# Reviewing a minibinder for an ArsR family transcriptional regulator

Target, an ArsR family transcriptional regulator (possibly one domain of it): MEKEVKVLKALAHPIRLKIIKKLSHGELCVCKLSEDVEFTQSNLSQHLRILKDAEILKARKEGMWTYYSITNNKILDIISMIENLK

Starting design, a 94-residue minibinder: GPPPPPPPFLTPEELEEQRRQEEEDDGADDDAVSLEIALRLAEAFPEMLERLEKRLERAGDEEERRRYREAIERVIVLLNAARQLVAELRAALQ

Predicted starting complex, target first:
């Protein structure tokens, strides 16, 4: 219950939903996410931290680059349920 | 494929201003938007449960029935979490 509340709270923000949708196609570096002006105007680093703290995303470093990906497929199931809402 | 471009950089002053903005932007507008989403979830999950239960009743294949039962269990957990989140956000906005 407490874990699910934390996950839903992290998903209950329009910017964070857009970040997750962009990552649903695979891993992306922060540089690629930063190309979307809406993300950079909305404090992208804080949104990524919130999603990472909720264990929705994980980070991987390769050289100077940080990559983010969705942690497990259960998150994609929740997103699918949300996208099917009227 | 080609390596990604270098990350954008901010000066120390821009980073500190962004940090201050983050603290100020943790306000009622964000909680109100989150509450709207949470309310939609709390209203939609019972409808999803009803649809899943009807599909379970019509399913003849045992594996298909098992999948619907598992989905129902997950949606129940999520519905309870959505209701708790609504209560928490309403309290925060008071």
């Amino acid at each position: 219950m407490e874990k699910e509340v934390k996950v839903l709270k992290a998903l209950a923000h329009p910017i964070r939903l857009k970040i997750i949708k962009k990552l649903s196609h695979g891993e992306l570096c922060v540089c690629k996410l930063s190309e979307d002006v809406e993300f950079t105007q909305s404090n992208l680093s804080q949104h990524l931290r919130i999603l990472k703290d909720a264990e929705i995303l994980k980070a991987r470093k390769e050289g100077m680059w940080t990559y983010y990906s969705i942690t497990n497929n259960k998150i994609l199931d929740i997103i699918s349920m949300i996208e099917n809402l009227k | 494929g080609p390596p990604p471009p270098p990350p954008p950089f901010l000066t120390p002053e821009e980073l500190e201003e962004q940090r201050r903005q983050e603290e100020e932007d943790d306000g009622a507008d964000d909680d109100a938007v989150s509450l709207e989403i949470a309310l939609r979830l709390a209203e939609a999950f019972p409808e999803m449960l009803e649809r899943l239960e009807k599909r379970l009743e019509r399913a003849g294949d045992e594996e298909e029935r098992r999948r619907y039962r598992e989905a129902i269990e997950r949606v129940i957990v999520l519905l309870n979490a959505a209701r708790q989140l609504v209560a928490e956000l309403r309290a925060a906005l008071q």

The site is largely helical. In the starting design, binder helices 2 and 3 cover target residues from M1 to P14, along with a hydrophobic patch formed by the target's I78, M81, I82 and L85. The binder's proline-rich opening loop rests on target W65, and E22 in binder helix 1 forms a salt bridge with target R49.

All structures here are modeled, and every statement about binding is a computed prediction rather than a measurement.

## 1. V77N

V77N, in binder helix 3, is predicted to diminish binding. Valine packs against target E4, whereas asparagine only grazes target M1 and E4. A polar amide probably suits the nonpolar stem of that glutamate less well. Binder P4 also loses its contact with target W65, while binder E88 gains a salt bridge to target K9.

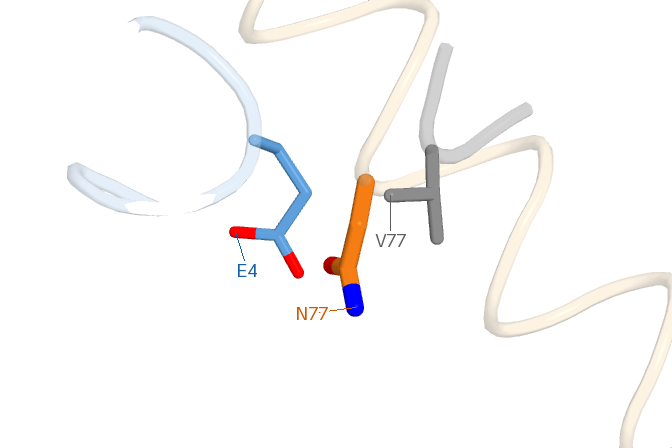
V77N beside target E4, with the old side chain in gray, the new one in orange and target residues in blue. In every panel, a dashed line is a polar contact in that particular model; a bond that most other predictions lack is treated as absent in the text.

## 2. D30R and L41R

With D30R in a binder loop and L41R in helix 2, the variant ranks far lower, and no reliable bound arrangement emerges. Originally, D30 brushes target H13, and L41 packs against target I82 and L85. Forcing a charge into that hydrophobic patch is a plausible cause, though the two substitutions cannot be separated.

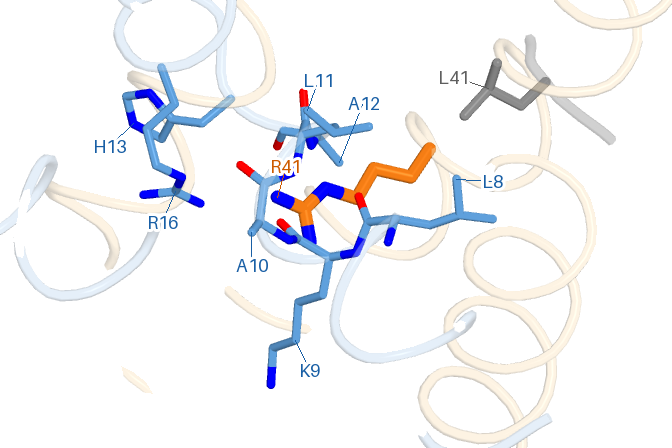
L41R laid onto the earlier design's pose, with target L8 through H13 and R16.

## 3. Q18L

Q18L, in helix 1, leaves predicted affinity about the same. Glutamine only skims target N43 and S45, and leucine makes no lasting contact, suggesting that this position contributes little. The starting design remains the best design so far.

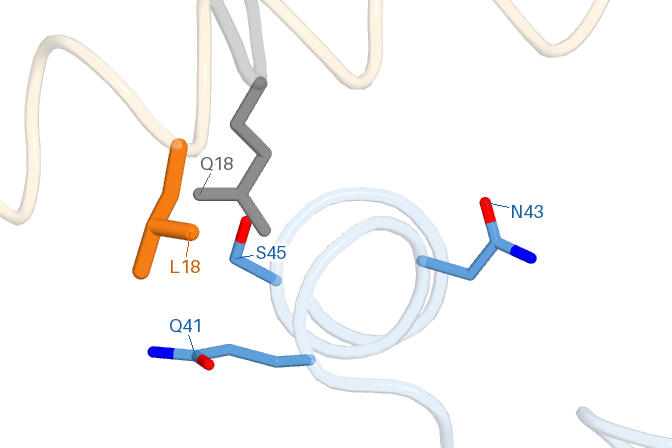
Q18L near target Q41, N43 and S45.

## 4. P4E and F45Y

Pairing P4E in the opening loop with F45Y in helix 2 ranks worse. Proline packs against target C29 and W65, while glutamate makes only glancing contact with target C31 and W65. Tyrosine keeps phenylalanine's contact with target M81. Losing the proline ring against tryptophan may be costly, but so may adding a hydroxyl near a hydrophobic surface.

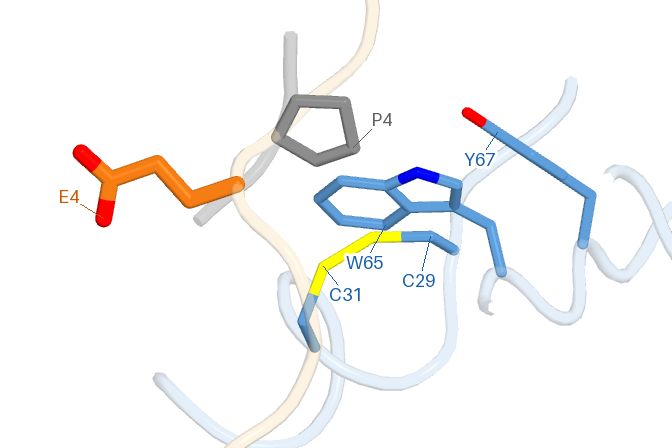
P4E with target C29, C31, W65 and Y67.

## 5. D30T

Predicted affinity is lower with the loop substitution D30T. Threonine packs against target H13, which aspartate hardly reaches. Binder I37, R40 and E88 also gain contacts with target I82, L85 and K9, respectively. These additions do not explain the decline.

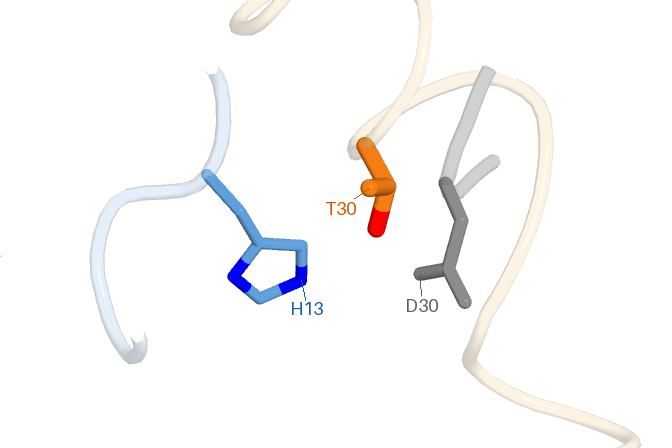
D30T next to target H13.

## 6. L41F

L41F, in helix 2, is predicted to boost binding greatly. Leucine lies against target I82 and L85, whereas phenylalanine reaches target L8, L11, I78 and I82. The larger ring appears to fill a hydrophobic space between helices from opposite ends of the target chain.

Its neighbors engage too: binder I37 gains target P14, binder R40 gains target I82, and binder A44 gains target M81. This variant becomes the best design so far, and subsequent variants carry F41.

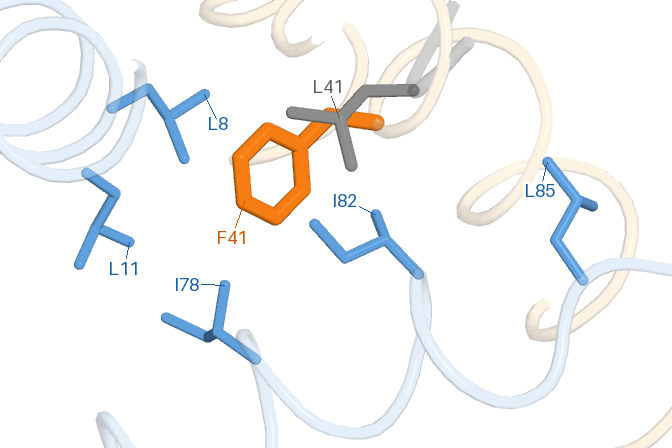
L41F among target L8, L11, I78, I82 and L85.

## 7. R40L and M48N

Adding R40L and M48N, both in helix 2, ranks higher. Arginine packs against target I82, while leucine only lightly meets target I82 and L85. Asparagine retains methionine's contact with target M81. Binder S34 loses its packing against target A12 but keeps its hydrogen bond there.

Removing a charge beside the hydrophobic patch might help, but the contacts show no clear gain, and neither substitution is tested alone. Both are carried forward with L41F as the best design so far.

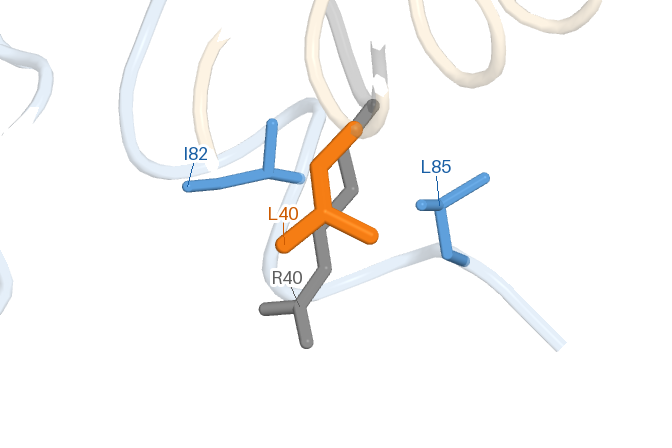
R40L beside target I82 and L85.

## 8. V77I

V77I, in helix 3, ranks about level with the best design so far and is not kept. Isoleucine packs against target E4 just as valine does. Given the earlier asparagine result, this position seems to prefer a nonpolar side chain without rewarding extra length.

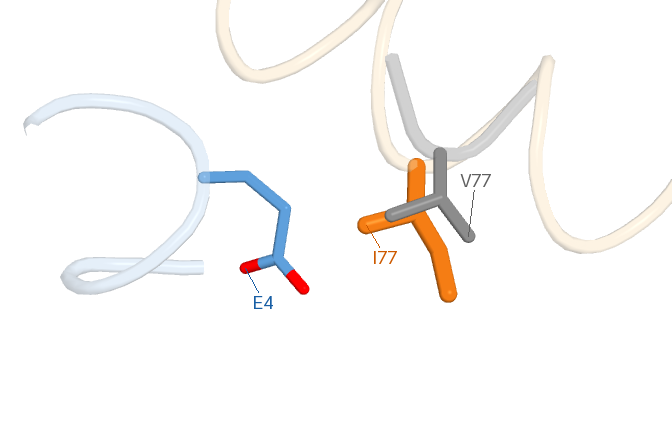
V77I beside target E4.

## 9. E14Q

Predicted binding is essentially unchanged by E14Q in helix 1. Neither side chain holds a contact with the target, so the charge here probably matters little.

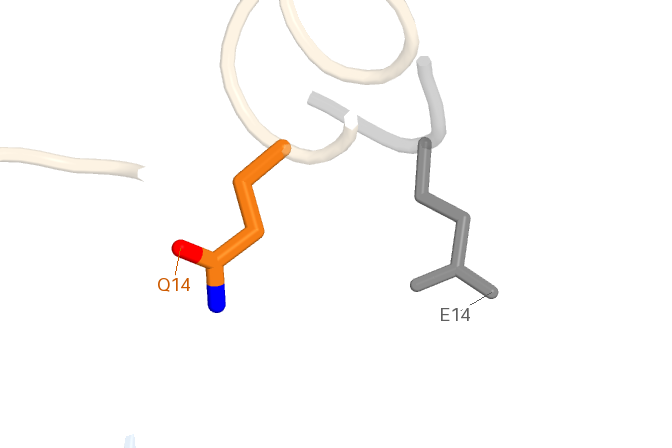
E14Q, with the old binder laid onto the new pose and no target residue close enough to draw.

## 10. R74Q

R74Q, in helix 3, makes little difference to the ranking. Arginine sits near the like-charged target K74, and glutamine scarcely contacts that lysine. Relieving the apparent repulsion brings no clear benefit, perhaps because both long side chains can already turn toward solvent.

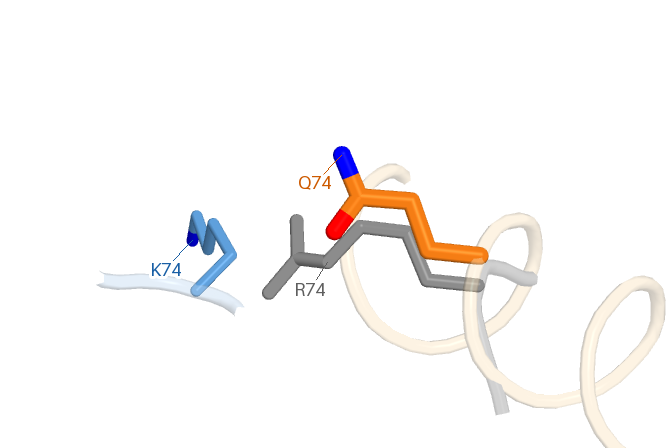
R74Q near target K74.

## 11. E14Q and Q18L

Together, the helix 1 substitutions E14Q and Q18L leave predicted affinity roughly where it was. Binder position 14 stays off the target, and position 18 trades a faint contact with target N43 for faint ones with target S34 and S45. Binder D25 picks up target Q46, and binder R74 moves away from target K74, to no evident effect.

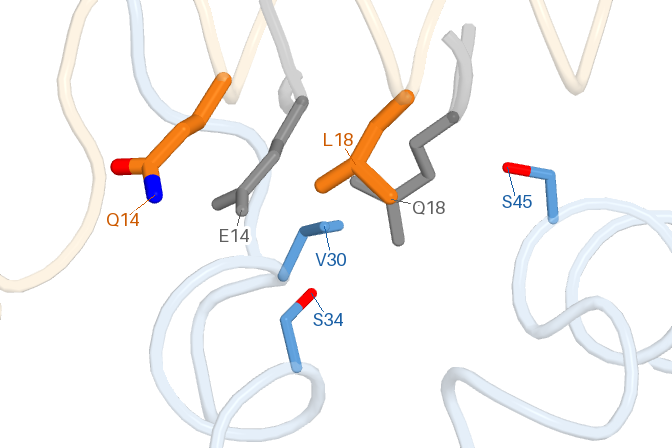
Q18L and E14Q, with the old binder laid onto the new pose and target V30, S34 and S45 drawn.

## 12. E14Q and D61S

Combining E14Q with the loop substitution D61S yields a similar ranking. Neither position contacts the target consistently, before or after, which probably explains why removing these negative charges does so little.

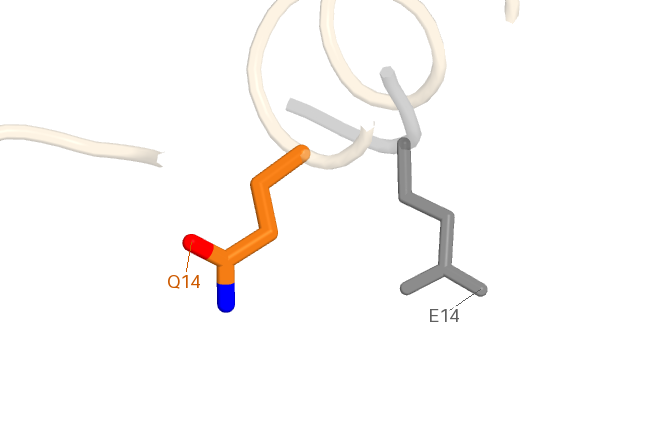
E14Q, shown with the old binder laid onto the new pose and no target residue within drawing range.

## 13. S34F and R74G

S34F in helix 2, combined with R74G in helix 3, is predicted to diminish binding sharply. Serine's hydrogen bond to the backbone of target A12 gives way to phenylalanine packing against target A12 and H13. Glycine makes no stable contact where arginine approached target K74. The salt bridge from binder D29 to target R16 disappears, as does the contact between binder I37 and target L17. New contacts from binder L78 to target E4 and binder E88 to target K9 do not compensate.

Since glutamine is tolerated at binder position 74, suspicion falls on the bulky ring and lost hydrogen bond at 34. Glycine can also destabilize a helix, however, so the cause remains uncertain.

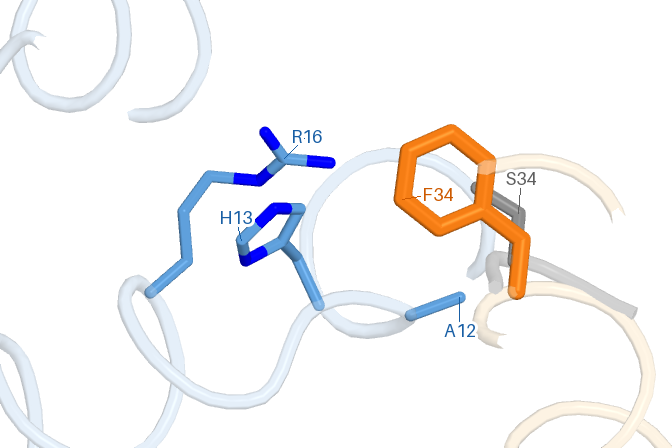
S34F against target A12, H13 and R16.

## 14. P5V

With P5V in the opening loop, predicted affinity holds about steady. Proline packs against target W65, while valine barely reaches it. The neighboring binder P6 also covers that tryptophan and may suffice.

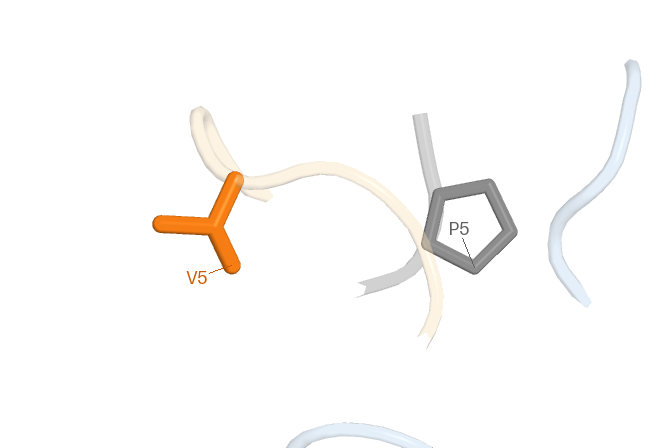
P5V, with the old binder laid onto the new pose and no target residue near enough to draw.

## 15. L78V and L85I

The helix 3 pair L78V and L85I ranks much worse. Binder L78 packs against target I78, but the shorter valine only grazes target L8 and I78. Isoleucine at binder position 85 keeps leucine's contacts with target V5, L8 and K9. Binder Q84 loses target V5, although the bridge from binder E88 to target K9 appears again.

Reduced reach at binder position 78 is a plausible cause. Both replacements are also beta-branched, which suits helices less well than leucine, so either could contribute.

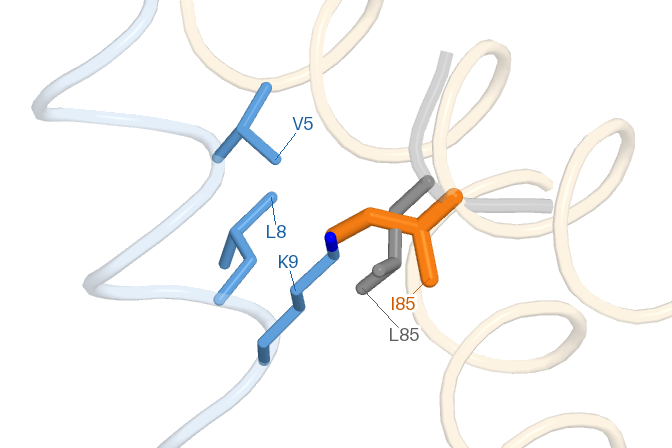
L85I with target V5, L8 and K9.

## 16. A44F

A44F, in helix 2, lowers predicted affinity. Alanine fits against target M81 and L85, while phenylalanine retains only target L85. Binder F41 and F45 both lose target I78, and binder E43 loses target L85. Binder F41 gains target A12, and binder L78 gains target E4 and M81. The ring seems to displace an already close fit.

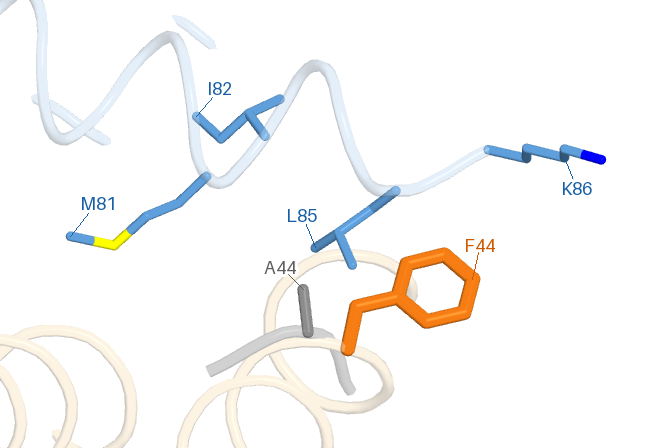
A44F beside target M81, I82, L85 and K86.

## The best design

The best design overall is variant 7, carrying R40L, L41F and M48N. It ranks far higher than the starting design, and its interface is predicted with confidence.

Final sequence: GPPPPPPPFLTPEELEEQRRQEEEDDGADDDAVSLEIALLFAEAFPENLERLEKRLERAGDEEERRRYREAIERVIVLLNAARQLVAELRAALQ

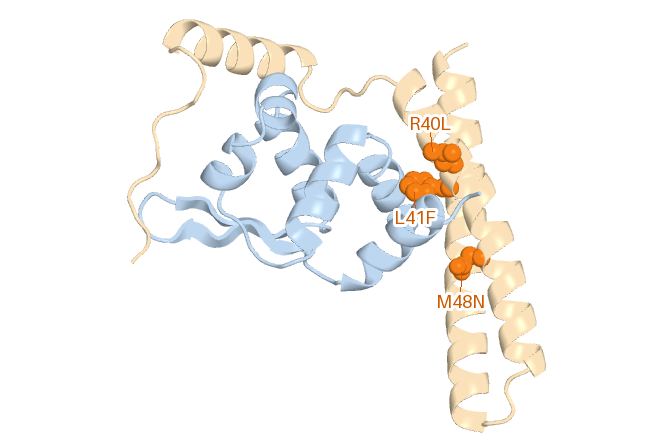
The final complex, with the target in pale blue, the binder in pale orange and side chains that differ from the start as orange spheres.

## What this target wants from a binder

The predictions favor hydrophobic packing sized to each position. The clearest preference is phenylalanine at binder position 41, reaching target L8, L11, I78 and I82, with a small alanine at binder 44 against target M81 and L85. Binder I37 and F45 extend this surface. L40 and N48 are favored as a pair.

On binder helix 3, the models favor valine or isoleucine at 77 and retaining the leucines at 78 and 85. Around the edge, the best design keeps binder S34 hydrogen-bonded to the target A12 backbone, binder E22 and D29 paired with target R49 and R16, and prolines against target W65.

The predictions argue against bulk at binder position 44, asparagine at 77 and threonine at 30. Charge at 41, bulk at 34, glycine at 74 and glutamate at 4 are also suspect, though each is tested only with another substitution. The changes tried at binder positions 5, 14, 18 and 61 offer little. Added contacts alone are a poor guide: the salt bridge from binder E88 to target K9 is gained only in variants that rank lower.